# Fitting an antibody to an AlpA family regulator

The surface this antibody Fv covers on its target, an AlpA family transcriptional regulator from Gammaproteobacteria, takes in two helices and a pair of strands joined by a loop. Every structure here is model-generated, and effects on binding are predicted from those models rather than measured.

Target: MTNTNLQTYLTRKEVLTRYGIGNTTLYRWMNDEDIQFPKSYSMGIRCARWKITELEEWEQQRKAAND

Starting antibody: VH: QVQLPESGPRLVKPSETLSLTCSVSGEPENVFRVVDTWIRQHPGKGLEWIGNINEDGTATYSPSLKTRLTISIDTSKNQFYLRLNSATAADTAVYYCARYFELVDMEIDLIVFMTVWGQGTTVTVSS VL: DIVMTQSPLSLPVTPGEPASISCRSSQSLLNDEGDSDLDWYLQKPGQSPQLLIYLASDRASGVPDRFSGSGSGTYFTLKISRVEAEDVGVYYCMQLLQTPLTFGQGTKVEIK

The predicted pose of the binder on its target:
């Protein structure tokens, strides 16, 4: 756990930047049972957010699978 | 094309519960996210937001109605619901349901927004 | 609550002439991605509202290009370059940045 004052959620744009992907790829990841990309949280009518801890957990699972 | 008919009793007695159903059909492809919404319009007046509900069942309510208001969904029927307790004459209005869509346009890799409203249903609260 | 104020509230028009409606918010509508969470709706007589413009300036699908939106932050304008008879109705701006979601009072556009 890093600093508790750090950003807790990412916007869609920040998720795209984090993984170097586009909107179409994010859409496919979120709907793919084998990839199991984290679900977003709706914080408003046009406010979808991804929880950083869930993204980090997903990244670790993929790293472990490659080991 | 998307359709959102509202249904429910058109006459409600004071102190009783106003209950409406929105039934959704004809949804577009490549839907990233939806938010379901209730809005009302008093006679001769403007639009008033009532509340939202997300796909996960989380609802957000207008503060002025929150104590009397429940919004819920049934994803298996593709329906969402409005329940407003302790109705008064001030609740007389045209009630609209609406679905806000976020779509992915895969040809240009962009998010596109769309909002579709039902035709509205008039609810009268009177003895 | 974010208060949305429209001007004018009544706008008589002559077909073929331009029209302009303004909307002001009591606080900035800029979201975390740098867009303004402001939509414009038209409610034609006897109909439900229809989306014209989203994110202050993007035309919804099927909306004629005579409609345009501009502005950012707290001040927004909807323009109709050449009004047609079918454009009559009540125009609403709406903020979607935070709950409660709020509308302007409406601007009634009618033929002189």
């Amino acid at each position: 756990m890093t600093n508790t004052n750090l950003q807790t959620y990412l916007t869609r744009k920040e998720v795209l930047t984090r993984y170097g992907i586009g909107n179409t790829t994010l859409y496919r990841w979120m709907n793919d049972e084998d990839i199991q990309f984290p679900k977003s949280y709706s914080m408003g009518i046009r406010c979808a957010r991804w929880k950083i801890t869930e993204l980090e957990e997903w990244e670790q699972q993929r790293k472990a699978a490659n080991d | 094309q998307v359709q959102l008919p509202e249904s429910g009793p058109r006459l409600v007695k004071p102190s009783e519960t106003l209950s409406l159903t929105c039934s959704v059909s004809g949804e577009p492809e490549n839907v990233f996210r939806v938010v379901d919404t209730w809005i009302r319009q008093h006679p001769g007046k403007g639009l008033e937001w009532i509340g939202n509900i997300n796909e996960d069942g989380t609802a957000t309510y207008s503060p002025s109605l929150k104590t009397r208001l429940t919004i819920s969904i049934d994803t298996s029927k593709n329906q969402f619901y409005l329940r407003l307790n302790s109705a008064t004459a001030a609740d007389t209005a045209v009630y609209y349901c609406a679905r806000y869509f976020e779509l992915v346009d895969m040809e240009i890799d962009l998010i596109v927004f769309m909002t579709v409203w039902g035709q509205g249903t008039t609810v009268t609260v009177s003895s | 609550d974010i208060v949305m104020t429209q001007s004018p509230l009544s706008l008589p028009v002559t077909p073929g002439e331009p029209a302009s409606i303004s909307c002001r918010s009591s606080q900035s509508l800029l979201n975390d991605e740098g867009d303004s969470d402001l939509d414009w709706y038209l409610q034609k007589p006897g109909q439900s509202p229809q989306l014209l413009i989203y994110l202050a300036s993007d035309r919804a699908s099927g909306v004629p290009d005579r409609f345009s939106g501009s502005g950012s932050g707290t001040y927004f304008t909807l323009k109709i370059s050449r009004v047609e008879a079918e454009d009559v109705g009540v125009y609403y701006c709406m903020q979607l940045l935070q709950t409660p979601l709020t509308f302007g009072q409406g601007t009634k556009v009618e033929i002189k």

H: and L: mark the antibody's heavy and light chains, each numbered sequentially, and unprefixed residues belong to the target. Each design is built on the template, the best design so far, and compared with it.

## The Ile45 loop and the Arg12 helix

H:R33M replaces a CDR-H1 arginine that hydrogen-bonds to Ser42 and the backbone of Gly44 and Ile45, and packs against Ala48. Predicted binding trails that of the template. Methionine rests on Ser42 and Ala48 but has no side-chain donor, and new contacts elsewhere apparently cannot replace the lost hydrogen bonds.

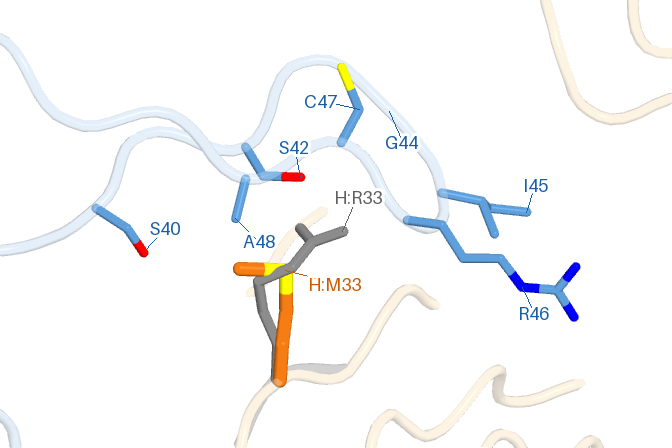
H:R33M near Ser42, Gly44, Ile45 and Ala48, with the old side chain gray, the new one orange and target residues blue. Here and below, any dashes link polar atoms that lie close in one sampled model; the text counts only contacts that most of the models share.

L:Y54D changes a framework tyrosine that grazes Arg46. Modelled binding is lower. Aspartate also only grazes Arg46, forming no salt bridge, so the contacts leave the drop unexplained.

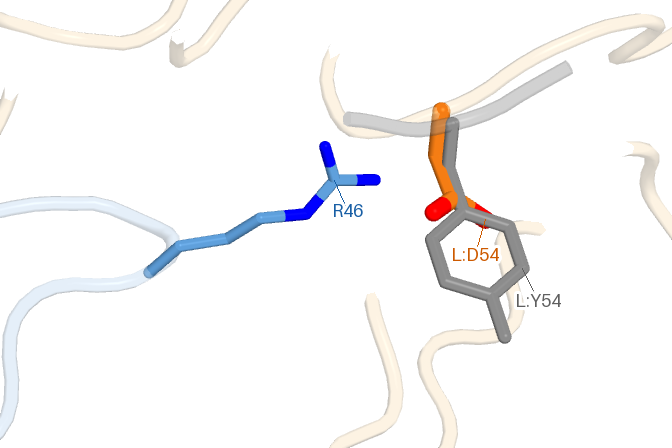
L:Y54D beside Arg46.

H:N30D and L:E33W come together. The asparagine brushes Tyr27, while the glutamate packs against Thr11 and Lys13 and hydrogen-bonds to the Lys13 backbone. The prediction is weakened binding. H:Asp30 stays peripheral, and L:Trp33 trades the glutamate's contacts for packing on Arg12. Losing an acid beside this basic patch may matter, though the two effects cannot be separated.

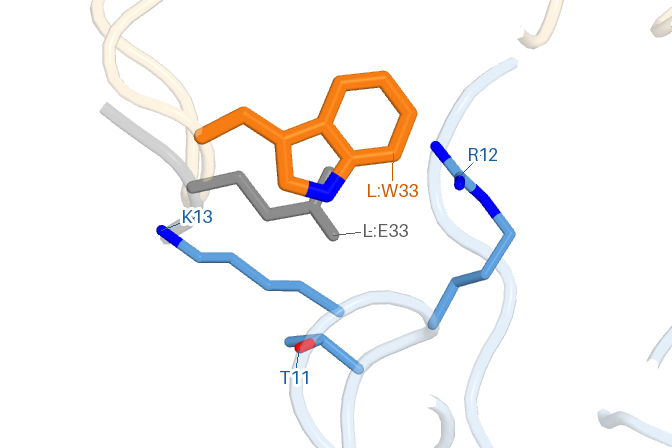
L:E33W with Thr11, Arg12 and Lys13.

H:V35I enlarges a valine that packs against Ile45. The computed outcome is essentially no change. Isoleucine keeps that hydrophobic contact, suggesting room for an extra carbon but little reward.

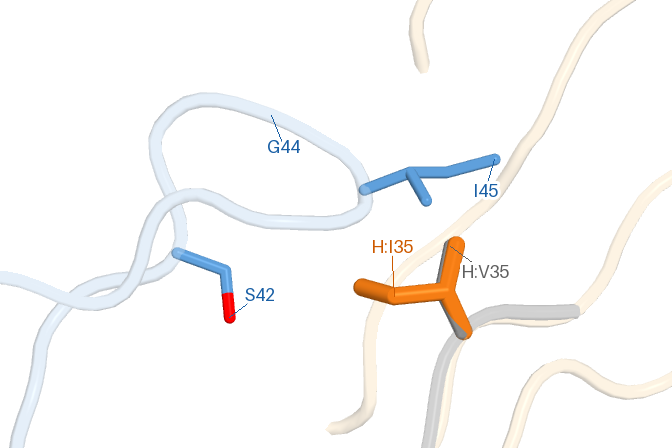
H:V35I near Ser42, Gly44 and Ile45.

## CDR-H3 and its neighbors

H:I108R and H:T115V alter two CDR-H3 residues with no consistent target contact. Predicted binding surpasses that of the template, and this design becomes the new template. Neither new side chain settles on the target, although H:Asn52 now packs against Ile45. An indirect effect on loop shape is possible, but neither substitution can be credited alone.

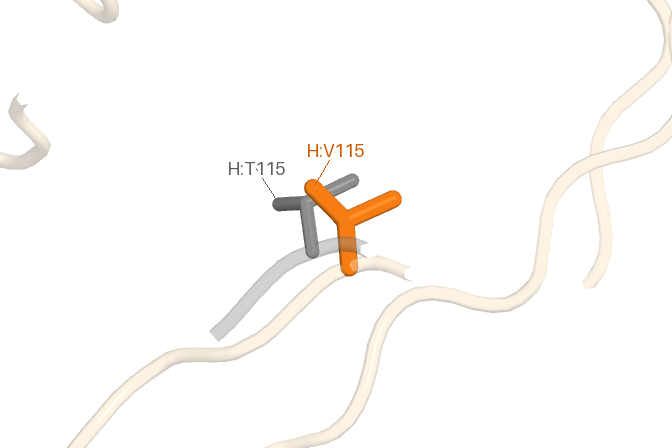
H:T115V, with no target residue close enough to draw.

H:Y100R replaces a tyrosine lying against Ile45. Expected binding is lower. Arginine still reaches Ile45, but H:Asn52 loses its contact there, and hydrogen bonds to the Gly44 and Ser42 backbone disappear while others form elsewhere. A positive charge probably fits poorly between hydrophobic Ile45 and basic Arg46.

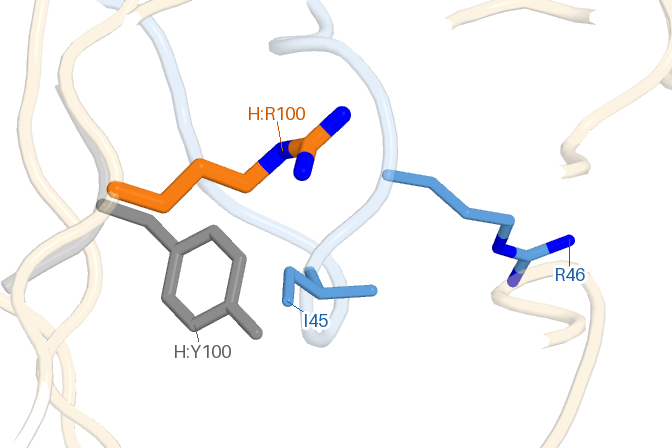
H:Y100R beside Ile45 and Arg46.

H:Y100D changes the same tyrosine, together with L:L96A at a leucine that packs against Ile45 and Arg46. The models call for weakened binding. Aspartate keeps touching Ile45 and gains a salt bridge to Arg46, but alanine scarcely reaches either residue, and H:Asn52 again leaves Ile45. The lost hydrophobic cover seems to outweigh the new charge pair.

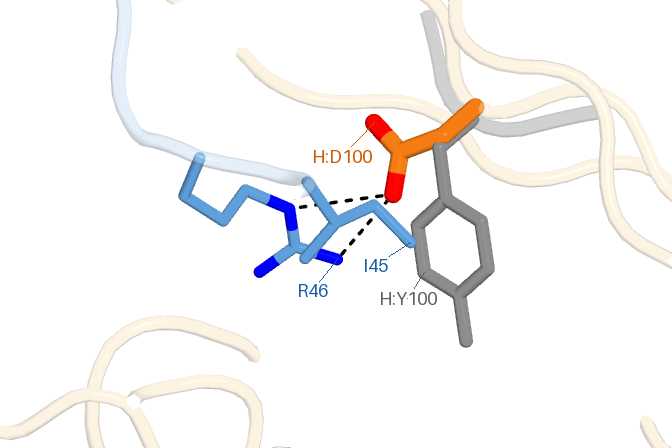
H:Y100D beside Ile45 and Arg46.

H:N30D returns with H:I111V. In this template the asparagine packs against Tyr27, and the isoleucine against Arg12 and Asn23. The predicted outcome is about the same. Aspartate only skims Tyr27, while valine keeps both of isoleucine's partners, so the smaller branched side chain appears sufficient.

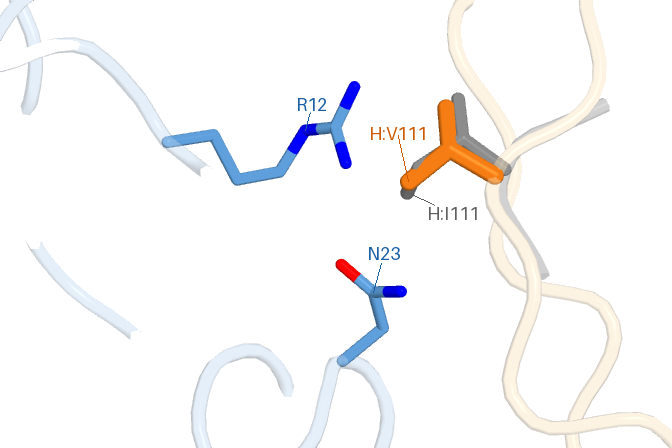
H:I111V with Arg12 and Asn23.

## Around Tyr27 and Arg46

H:N30I changes that asparagine on Tyr27, and L:D37E lengthens an aspartate at the fringe of Arg46. Modelled binding falls behind the template's. Both positions keep their contacts, but L:Glu33 loses its hydrogen bonds with Lys13. The longer acid may disturb CDR-L1, which holds both light-chain residues, though it is not tested alone.

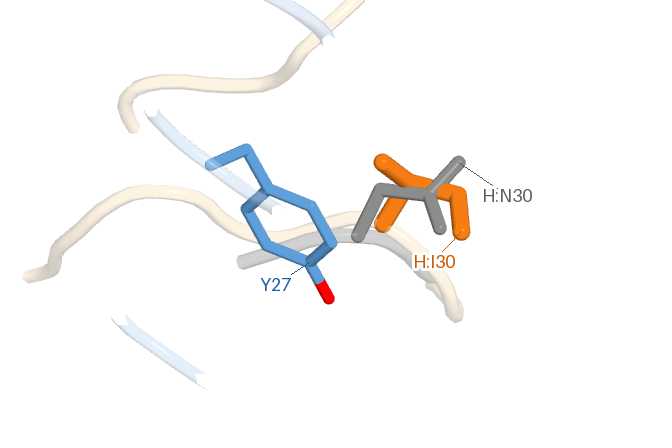
H:N30I beside Tyr27.

H:F113Y adds a hydroxyl to a ring that packs against Arg46. Predicted binding holds steady. Tyrosine packs there too and gains no hydrogen bond, suggesting that the ring supplies the contact.

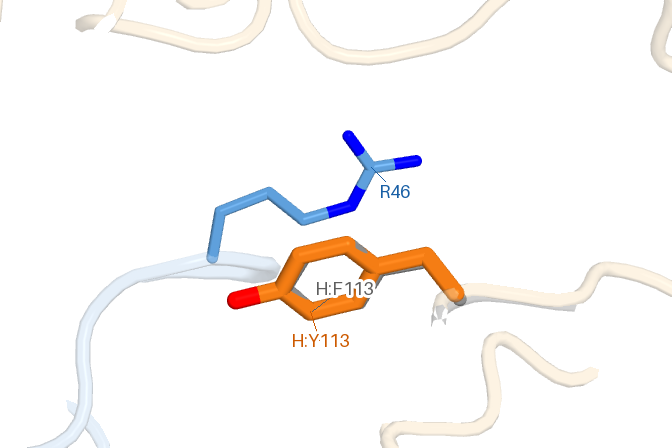
H:F113Y beside Arg46.

H:R33M is now made on the current template, where the arginine still bonds to Ser42, Gly44 and Ile45. The computed verdict is again weakened binding. Methionine spreads over Ser42, Arg46, Cys47 and Ala48, and H:Glu102 bonds to the Arg46 backbone, while L:Leu101 loses touch with Ile45. Broader packing seems a poor exchange for arginine's hydrogen bonds.

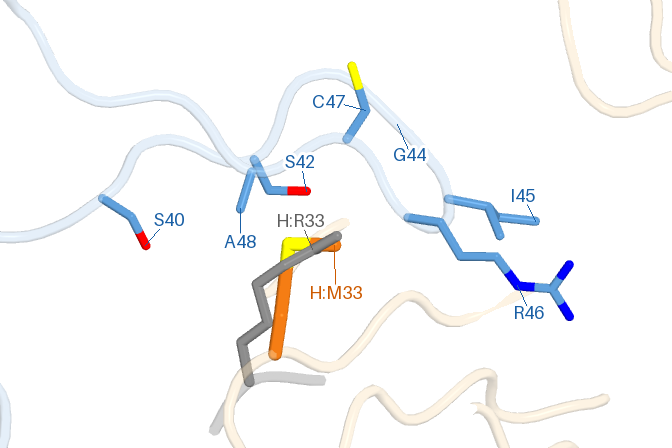
H:R33M with Ser42, Arg46, Cys47 and Ala48.

H:N30G removes the side chain resting on Tyr27. No real change in binding is predicted. Glycine hardly meets the ring, which implies that this contact contributes little.

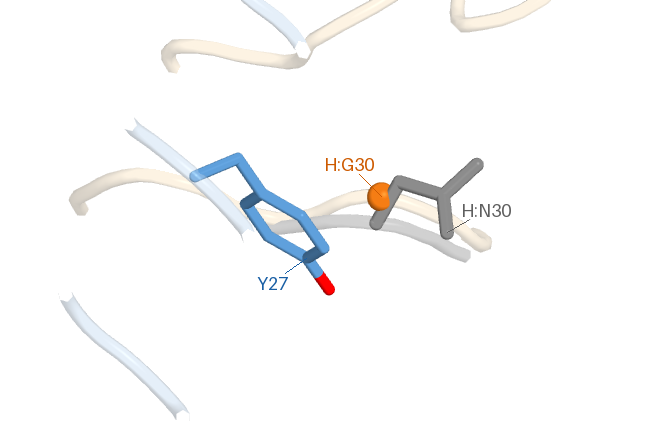
H:N30G beside Tyr27.

## The Asn23 helix and the Ile45 loop

H:V35F replaces the valine on Ile45, while H:D109I replaces an aspartate that packs against Gly22 and Asn23 and hydrogen-bonds to the backbone of Asn23 and Thr24 and to the Thr24 side chain. Predicted binding trails the template's by a wide margin. Isoleucine keeps only a bond from its own backbone to Asn23 and some packing on Thr24, and H:Met106 loses Tyr27. Aspartate is well suited to capping the exposed backbone NH groups at the start of a helix, so its removal is a plausible cause. Phenylalanine, now against Ser42, Gly44 and Ile45, may also crowd the loop.

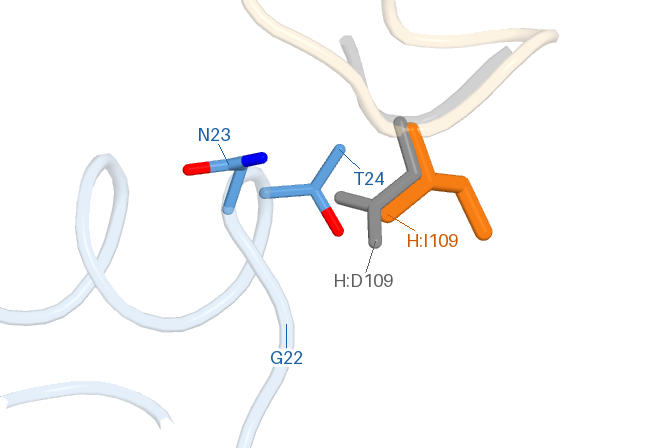
H:D109I with Gly22, Asn23 and Thr24.

L:L101Y changes a CDR-L3 leucine that packs against Ile45. Computed binding is higher, and this design takes over as the template. Tyrosine preserves the packing and adds a hydrogen bond to the Ile45 backbone. The gain likely comes from one side chain serving both the hydrophobic and polar parts of this loop.

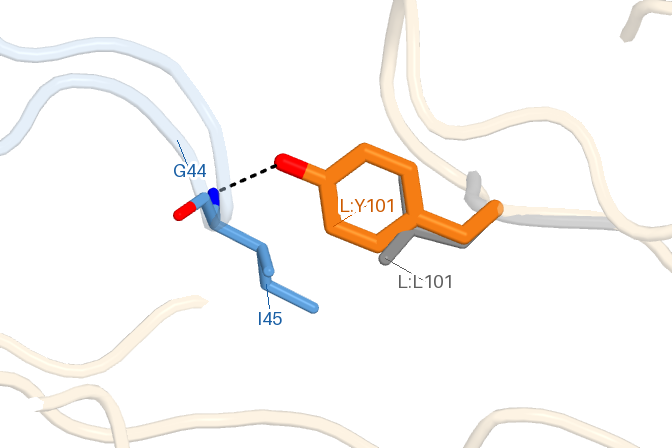
L:L101Y beside Gly44 and Ile45.

H:R33Q replaces the arginine bonded to Ser42, Gly44 and Ile45, and L:Y54F trims the tyrosine grazing Arg46. Binding is predicted to weaken. Glutamine touches Ser42 and Ala48 without hydrogen bonds, phenylalanine stays marginal, and L:Leu96 loses Arg46. Glutamine may be too short to do arginine's job, though L:Y54F could contribute.

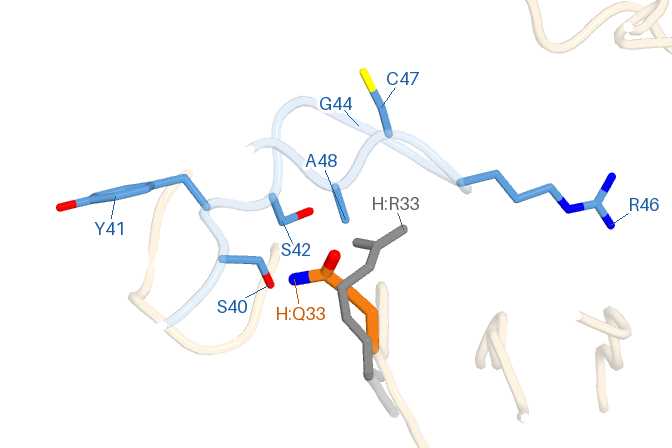
H:R33Q near Ser42, Gly44 and Ala48.

H:Y100F and H:F113Y swap the aromatic residues lying against Ile45 and Arg46, respectively. The modelled outcome is little or no change. Both rings keep their partners, although H:Asn54 loses a hydrogen bond to the Ser42 backbone. The rings appear to matter more than the hydroxyls.

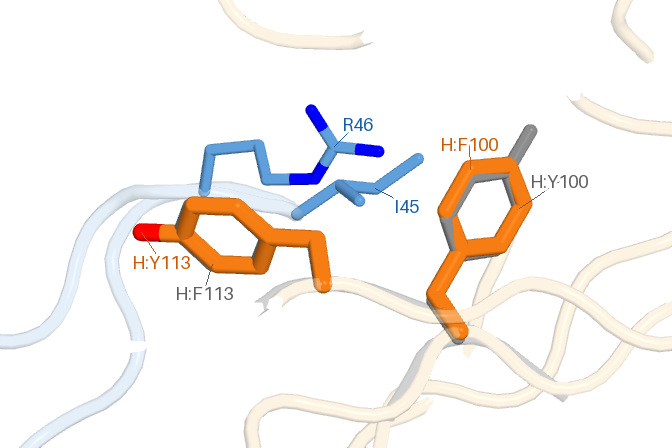
H:Y100F and H:F113Y with Ile45 and Arg46.

## What this target wants

The best design carries H:I108R, H:T115V and L:L101Y. It is predicted to bind better than the starting antibody, and its interface is modelled with confidence.

Best design: VH: QVQLPESGPRLVKPSETLSLTCSVSGEPENVFRVVDTWIRQHPGKGLEWIGNINEDGTATYSPSLKTRLTISIDTSKNQFYLRLNSATAADTAVYYCARYFELVDMERDLIVFMVVWGQGTTVTVSS VL: DIVMTQSPLSLPVTPGEPASISCRSSQSLLNDEGDSDLDWYLQKPGQSPQLLIYLASDRASGVPDRFSGSGSGTYFTLKISRVEAEDVGVYYCMQLLQTPYTFGQGTKVEIK

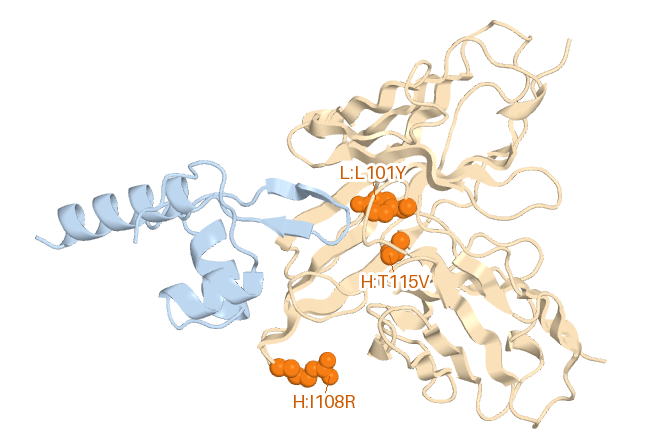
The whole complex, with the target pale blue, the binder pale orange and side chains that differ from the start as orange spheres.

The predictions favor enclosing Ile45 in hydrophobic side chains while hydrogen-bonding to its loop: valine or isoleucine at H:35, an aromatic ring at H:100, leucine at L:96, arginine at H:33 and tyrosine at L:101. Nearby, H:113 accepts phenylalanine or tyrosine against Arg46.

On the helices, they favor keeping H:Asp109 at Asn23 and Thr24, and L:Glu33 at Lys13, though each is changed only alongside another substitution. H:30 tolerates glycine, and H:Arg108 with H:Val115 helps as a pair. The model also places H:Phe32, H:Val104 and H:Met106 against Tyr27, and pairs H:Glu102, L:Asp32, L:Asp35 and L:Asp39 with Arg12, Arg49, Lys13 and Arg46, respectively, all untested by substitution.

The predictions argue against trading hydrogen bonds for bare packing, putting a charge at H:100, or swapping L:Tyr54 for an acid simply because an arginine lies nearby.